# Varying a minibinder against a beta-lactamase hydrolase-like protein

The target is a beta-lactamase hydrolase-like protein from Fundidesulfovibrio.

Target sequence: MTDPDILNFVRLDDRLACAGQPLPGHFPLLAARGFRAVVNLATEASTGHLPGEAALCRAEGLDFSWIPVPWDAPTSGDFQAFEAWLAPRRAGHVLVHCAKNWRASLFCALYRVLHEGRDPEKAREDVLEVWEPDAAWSALAREVLASRGRDPFLP

Starting binder: SEELRRRLLRLIDELVRILSALPESAGEHGGYSFAHLRGRMEEYRRRRSEHPEEVPELVEAVEAYLAYAKRMAAMSPAEWARDAFFS

Predicted starting complex, target first:
Amino acid sequence: MTDPDILNFVRLDDRLACAGQPLPGHFPLLAARGFRAVVNLATEASTGHLPGEAALCRAEGLDFSWIPVPWDAPTSGDFQAFEAWLAPRRAGHVLVHCAKNWRASLFCALYRVLHEGRDPEKAREDVLEVWEPDAAWSALAREVLASRGRDPFLP
Amino acid sequence: SEELRRRLLRLIDELVRILSALPESAGEHGGYSFAHLRGRMEEYRRRRSEHPEEVPELVEAVEAYLAYAKRMAAMSPAEWARDAFFS
């Protein structure tokens, strides 16, 4: 089976993927492909916001959470909320998404470097294949890494 | 409630009607085939009967789907392509 055709979808490993906003028809496909959990990091203001996504996920048996991360003011607390959500679910098959996979790809890269031994240069490549983080998002990534005694991996 | 159970059937019927009137290319932009969607709605009808406690959640899911389907039905193919990228 191929991965779902969701905007900017990236398979990170056999149990983790990140993407842009799924459409209503994607949620049954996610369930059929063995996904167990979905987190939306976008906000109501994000392009493509899908009202009722929680109900669409639950109707297909997907464990859904919404952790809105403001595009213009992301914080290390937003990342900490994501960490706390993902850790107990990581053994299952997880989709992390936002509007265009910009927030999602960065948060997944940070998580994998901090918790899973991902080589930082590879994590950098994972992000850059999706987008070049702007100054605010690069600064957030540096702040998160520095608070854990880690060197930055984004420019 | 029996009101929500009747509402679910009406919403499903409307959703299937709208999707059946769309060209198949619209389904590609929605990430699905229309045969797959009809199968999912048949399953929702079954769950309505067998799992009445799930009906409020199914109503919300079909309402969300229906809102999206109505938006697609108001668009041209060129607009579908732009909307698939959340323009």
């Amino acid at each position: 089976m191929t991965d779902p055709d969701i905007l900017n979808f990236v398979r990170l490993d056999d149990r983790l993927a990140c993407a842009g906003q799924p459409l209503p028809g994607h949620f049954p496909l996610l369930a059929a492909r063995g996904f167990r959990a979905v987190v939306n990091l976008a906000t109501e203001a994000s392009t493509g916001h899908l009202p009722g996504e929680a109900a669409l996920c639950r109707a297909e048996g997907l464990d859904f959470s919404w952790i809105p991360v403001p595009w213009d003011a992301p914080t290390s607390g937003d990342f900490q909320a994501f960490e706390a959500w993902l850790a107990p679910r990581r053994a299952g098959h997880v989709l992390v998404h936002c509007a265009k996979n910009w927030r999602a790809s960065l948060f997944c890269a940070l998580y994998r470097v901090l918790h899973e031994g991902r080589d930082p240069e590879k994590a950098r490549e994972d992000v850059l294949e999706v987008w070049e983080p702007d100054a605010a998002w690069s600064a957030l990534a540096r702040e998160v890494l520095a608070s854990r005694g880690r060197d930055p991996f984004l420019p | 409630s029996e009101e929500l159970r009747r509402r679910l059937l009406r919403l499903i019927d409307e959703l299937v009607r709208i999707l059946s009137a769309l060209p198949e290319s619209a389904g590609e932009h929605g990430g699905y085939s229309f045969a797959h969607l009809r199968g999912r709605m048949e399953e929702y009808r079954r769950r309505r009967s067998e799992h009445p406690e799930e009906v409020p959640e199914l109503v919300e899911a079909v309402e969300a789907y229906l809102a999206y389907a109505k938006r697609m039905a108001a668009m041209s193919p060129a607009e579908w392509a732009r909307d698939a990228f959340f323009s």

Every structure and binding outcome here is computed, and none is measured.

## Variant 1: E57K + Y65R

Problem: What happens when Glu57 and Tyr65, both in binder helix 4, become positively charged?

Solution: Predicted binding is sharply reduced. In the starting design, Glu57 forms a salt bridge with target Arg58, and Tyr65 rests against target Pro24. The variant has no reliable docked position. Lysine probably repels Arg58, and arginine may be a poor substitute for a ring against proline, but their effects cannot be separated.

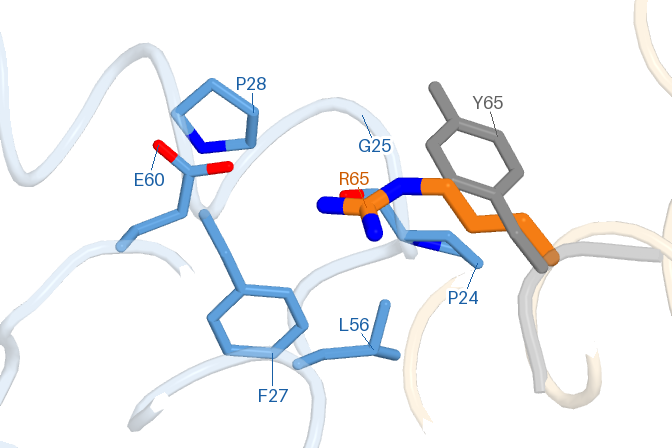
Y65R, overlaid on the earlier pose near target Pro24, Pro28 and Leu56, with the old side chain gray, the new one orange and target residues blue. These views use one predicted model apiece and draw its polar contacts as dashes; the description keeps to bonds found in a majority of the models.

## Variant 2: A61G + Y68I

Problem: How does binder helix 4 fare with glycine at 61 and isoleucine at 68?

Solution: Predicted binding is greatly reduced. Ala61 normally sits against target Ala55 and Leu56, and Tyr68 against target Leu23 and Pro24; the variant's placement is uncertain. Glycine removes a methyl group and tends to loosen helices, while isoleucine lacks the ring's reach. Either could weaken this nonpolar face.

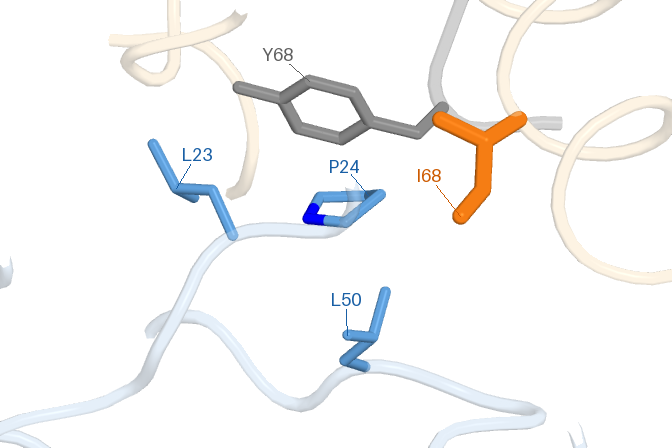
Y68I beside target Leu23, Pro24 and Leu50.

## Variant 3: R47L

Problem: What does leucine do in place of Arg47 in binder helix 3?

Solution: It leaves predicted binding reduced. Arg47 donates a hydrogen bond to the backbone of target Ala59, which leucine's side chain cannot do. The binder docks differently, with Leu47 against target Pro28, suggesting that arginine helps set its orientation.

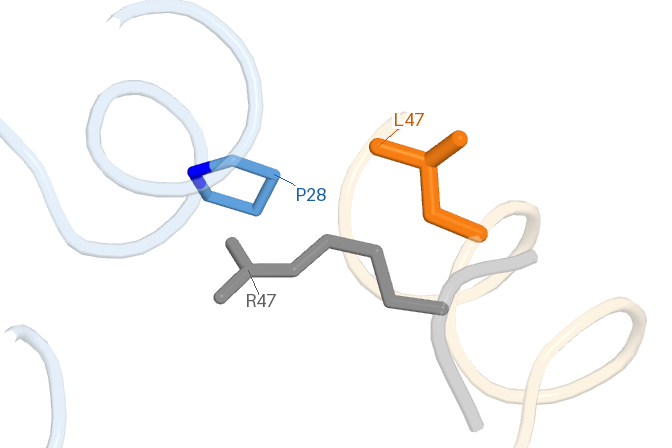
R47L near target Pro28, with the old binder overlaid on the new pose.

## Variant 4: F86Y

Problem: Does adding a hydroxyl to Phe86, in the binder's tail, matter?

Solution: Yes, predicted binding is improved. Phe86 touches target Leu7. Tyr86 keeps that contact, reaches target Gln21 and Leu23, and hydrogen-bonds to the Gln21 backbone. Tyrosine seems to suit a spot where nonpolar side chains border an available backbone group. This variant becomes the incumbent, the design that further replacements build on.

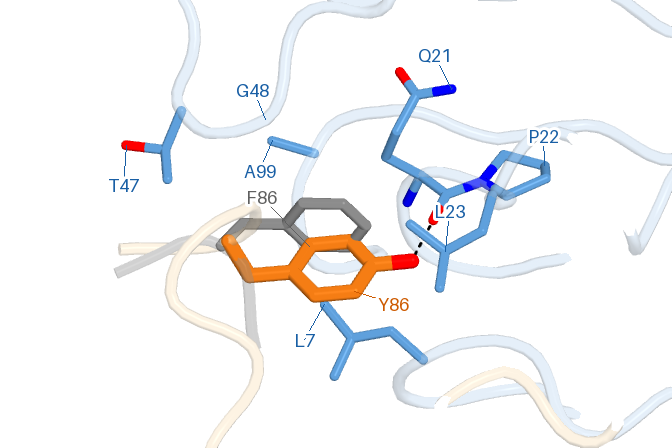
F86Y among target Leu7, Gln21 and Leu23.

## Variant 5: R47M

Problem: Can methionine stand in for binder Arg47?

Solution: Predicted binding is strongly reduced. Methionine is long and flexible, but cannot reproduce arginine's hydrogen bond to the target's Ala59 backbone, and no dependable complex emerges. Together with leucine's result, this suggests that the polar tip matters.

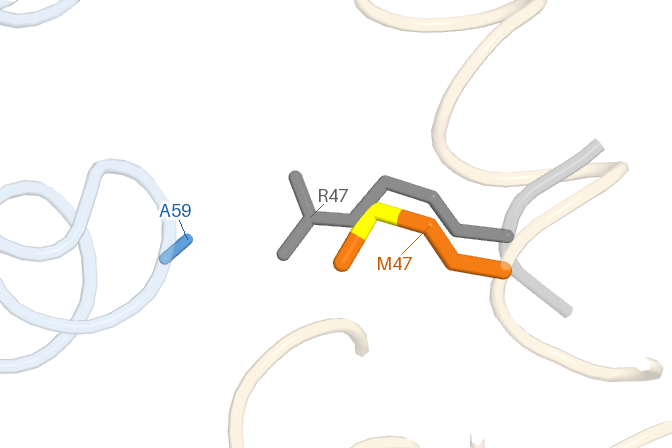
R47M next to target Ala59.

## Variant 6: E60I + Y68F

Problem: What follows from making binder positions 60 and 68 less polar?

Solution: The pair gives improved predicted binding and joins F86Y in the incumbent. Binder Glu60 only grazes target Ala55, whereas Ile60 settles against it, plausibly a better partner for a methyl group. Phe68 retains tyrosine's contacts with target Leu23 and Pro24.

Elsewhere, binder His36 gains contact with target Leu29, and binder Tyr44 with target Ala59, while binder Ala64 leaves target Gly52. A backbone hydrogen bond to target His26 shifts from binder Gly30 to Gly31. Neither replacement can take sole credit.

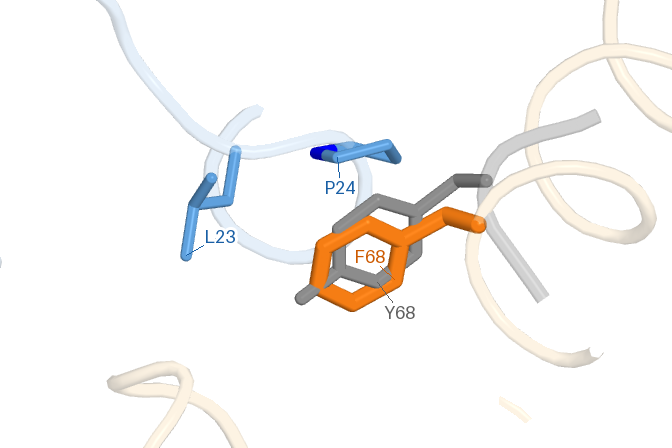
Y68F alongside target Leu23 and Pro24.

## Variant 7: A61L

Problem: What is the effect of enlarging binder Ala61 to leucine?

Solution: Predicted binding is heavily reduced. Alanine fits against target Ala55 and Leu56, but with leucine the binder cannot be placed reliably. Helix 4 probably lies too close to the target helix here to admit a larger side chain.

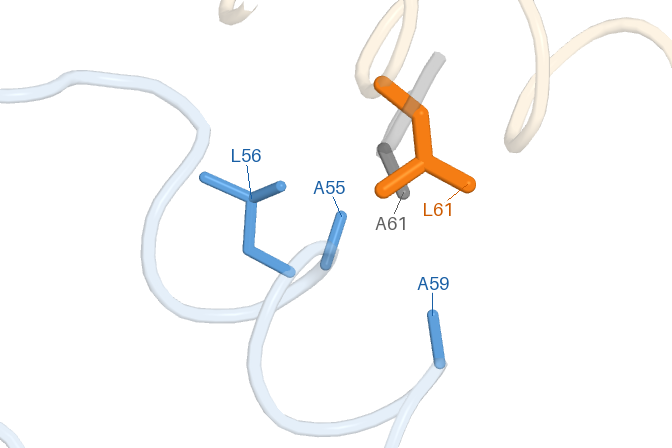
A61L facing target Ala55, Leu56 and Ala59.

## Variant 8: H36Y + L58V

Problem: How does the binder respond to a larger ring at 36 and a shorter side chain at 58?

Solution: The result is much reduced predicted binding. In the incumbent, His36 meets target Leu29 and Leu58 meets target Ala59; the variant finds no convincing arrangement. Tyrosine may crowd the first site, or valine, less suited to helices, may fall short of the second.

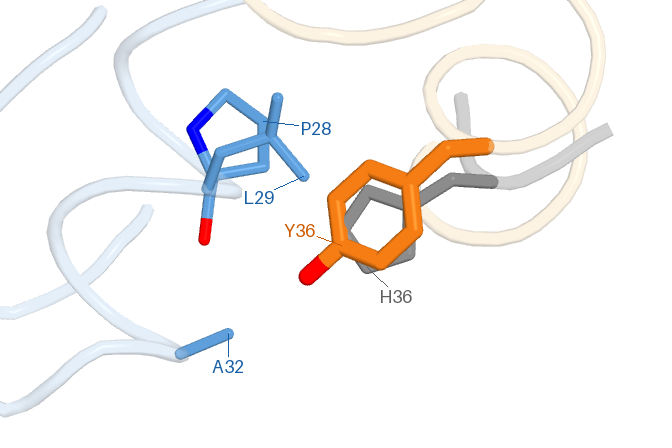
H36Y, overlaid on the earlier pose near target Pro28, Leu29 and Ala32.

## Variant 9: Y32Q + R82E

Problem: What if two binder loop residues change, Tyr32 to glutamine and Arg82 to glutamate?

Solution: Predicted binding is reduced by a wide margin. Tyr32 lies against target Gly25 and Arg82 forms a salt bridge with target Asp5, but neither newcomer holds a lasting contact. Binder Tyr44 also loses target Ala59. Poorer packing and repulsion from Asp5 are both plausible causes.

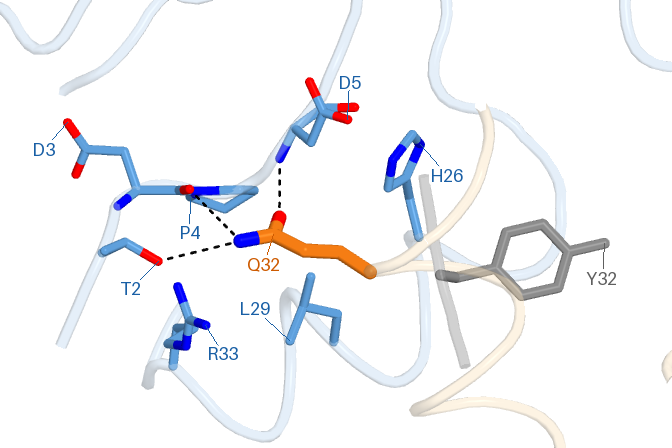
Y32Q with target Asp5, His26 and Leu29.

## Variant 10: H36V + F68M

Problem: What comes of exchanging the binder's rings at 36 and 68 for valine and methionine?

Solution: Here predicted binding is reduced. Val36 gives up histidine's contact with target Leu29, and Met68 keeps target Pro24 but loses Leu23. The rings may cover these surfaces more fully. Also gone are binder Gly31's hydrogen bond to target His26, binder Tyr44's packing against target Glu60, and binder Arg82's salt bridge to target Asp5.

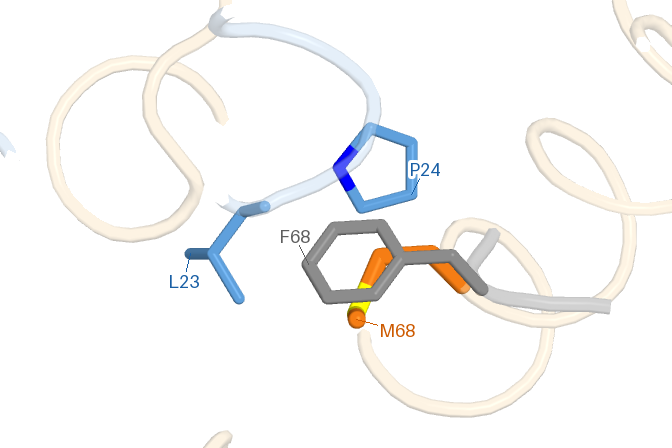
F68M beside target Leu23 and Pro24.

## Variant 11: Y44H + A64V

Problem: How do histidine at binder position 44 and valine at 64 compare with the incumbent?

Solution: Their predicted binding is reduced. His44 still touches target Ala59 and hydrogen-bonds to target Glu60, but no longer packs against the latter. Val64 adds target Pro24 and Leu50 to alanine's contact with Leu56.

Binder Gly30 and Tyr65 gain hydrogen bonds to target His26 and Glu60, respectively, while binder Arg47 loses its bond to Ala59. These mixed changes do not clearly explain the outcome.

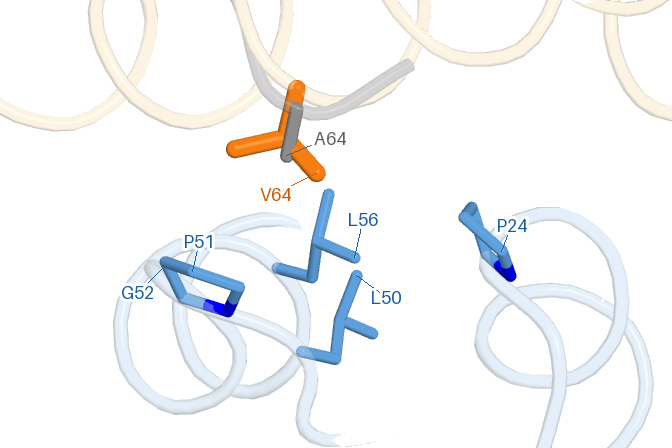
A64V among target Pro24, Leu50 and Leu56.

## Variant 12: Y32F + L58K

Problem: What happens when binder Tyr32 sheds its hydroxyl and Leu58 becomes lysine?

Solution: Predicted binding is reduced. Phe32 preserves the contact with target Gly25, but Lys58 only brushes target Ala59, where leucine made firm contact. Binder Arg47 loses its bond to Ala59, and binder Glu57 leaves target Ala55. The losses cluster near lysine, hinting that charge fits poorly there, though it is not tested alone.

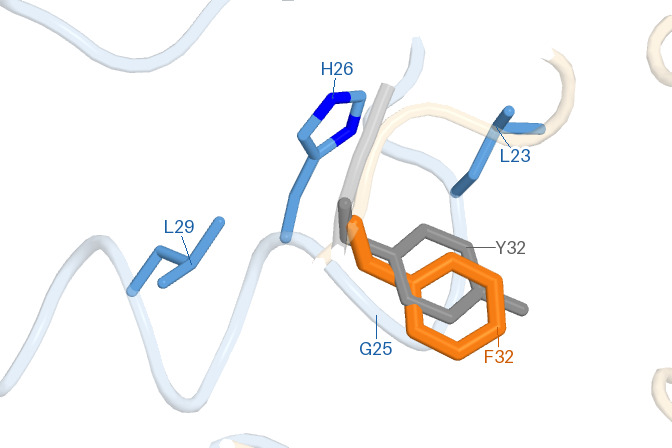
Y32F near target Gly25 and His26.

## Variant 13: G30A + Y32V

Problem: What do alanine at 30, in binder helix 2, and valine at 32, in the following loop, bring?

Solution: Predicted binding is improved, and both enter the incumbent. Gly30 scarcely reaches target Leu23 and His26, whereas Ala30 hydrogen-bonds to His26 through its backbone. Val32 keeps tyrosine's contact with target Gly25 and adds His26. Alanine may steady the helix and compact valine may let the loop sit closer, but their shares are unknown.

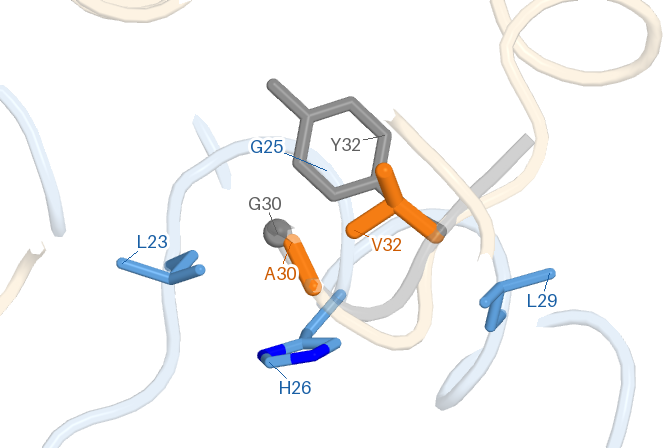
G30A + Y32V with target Leu23, Gly25 and His26.

## Variant 14: Y44H + E57K

Problem: How does histidine at binder position 44 combine with lysine at 57?

Solution: Predicted binding is severely reduced. The incumbent's Tyr44 contacts target Ala59 and hydrogen-bonds to target Glu60, while its Glu57 touches target Ala55 and pairs with target Arg58. The variant has no trustworthy pose. Placing like charges together is a likely cause, and the smaller ring may contribute.

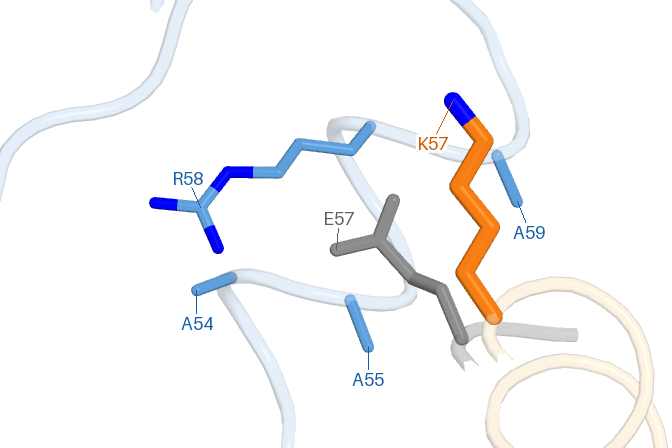
E57K facing target Ala55 and Arg58.

## Variant 15: R47F + E57K

Problem: What about phenylalanine at binder position 47 alongside lysine at 57?

Solution: This pairing leaves predicted binding greatly reduced. The new side chains can supply neither Arg47's hydrogen bond to target Ala59 nor Glu57's salt bridge with target Arg58, and docking becomes uncertain. Two neighboring polar anchors are probably lost together.

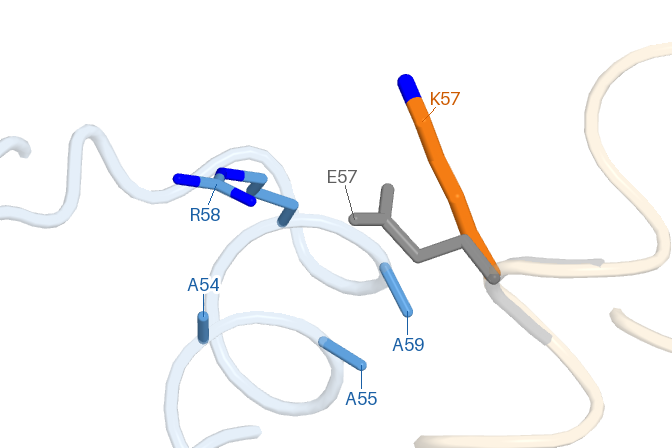
E57K, overlaid on the earlier pose near target Ala55, Arg58 and Ala59.

## The final design: G30A + Y32V + E60I + Y68F + F86Y

Variant 13 is the best overall, with a confidently modelled interface and predicted binding greatly improved over the start.

Final sequence: SEELRRRLLRLIDELVRILSALPESAGEHAGVSFAHLRGRMEEYRRRRSEHPEEVPELVIAVEAYLAFAKRMAAMSPAEWARDAFYS

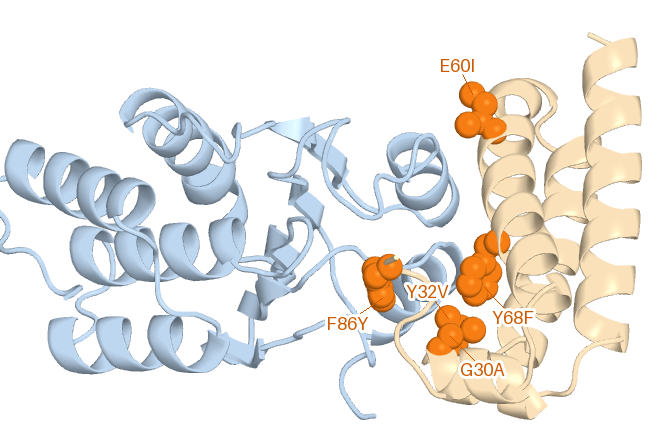
The final complex, with the target pale blue, the binder pale orange and side chains that differ from the start as orange spheres.

## What this target wants from a binder

The predictions favor a closely fitted nonpolar face on binder helix 4. Ile60, Ala61 and Ala64 cover target Ala55 and Leu56, while the rings of binder Tyr65 and Phe68 meet the patch around target Pro24. Binder His36 lies against target Pro28 and Leu29.

Around that face they favor matched polar groups: binder Glu57 opposite target Arg58, binder Arg40 and Tyr44 at target Glu60, and binder Arg47 at the target's Ala59 backbone. Small residues at binder positions 30 to 32 suit target Gly25 and His26. In the binder's tail, Phe85 covers target Leu23, and Tyr86, the only improvement isolated as a single replacement, bonds to the target's Gln21 backbone.

The clearest things to avoid in the binder are bulk at 61 and nonpolar side chains at 47. Paired replacements also argue, less directly, against positive charge at 57, replacing Leu58, and removing the rings at 36, 65 or 68.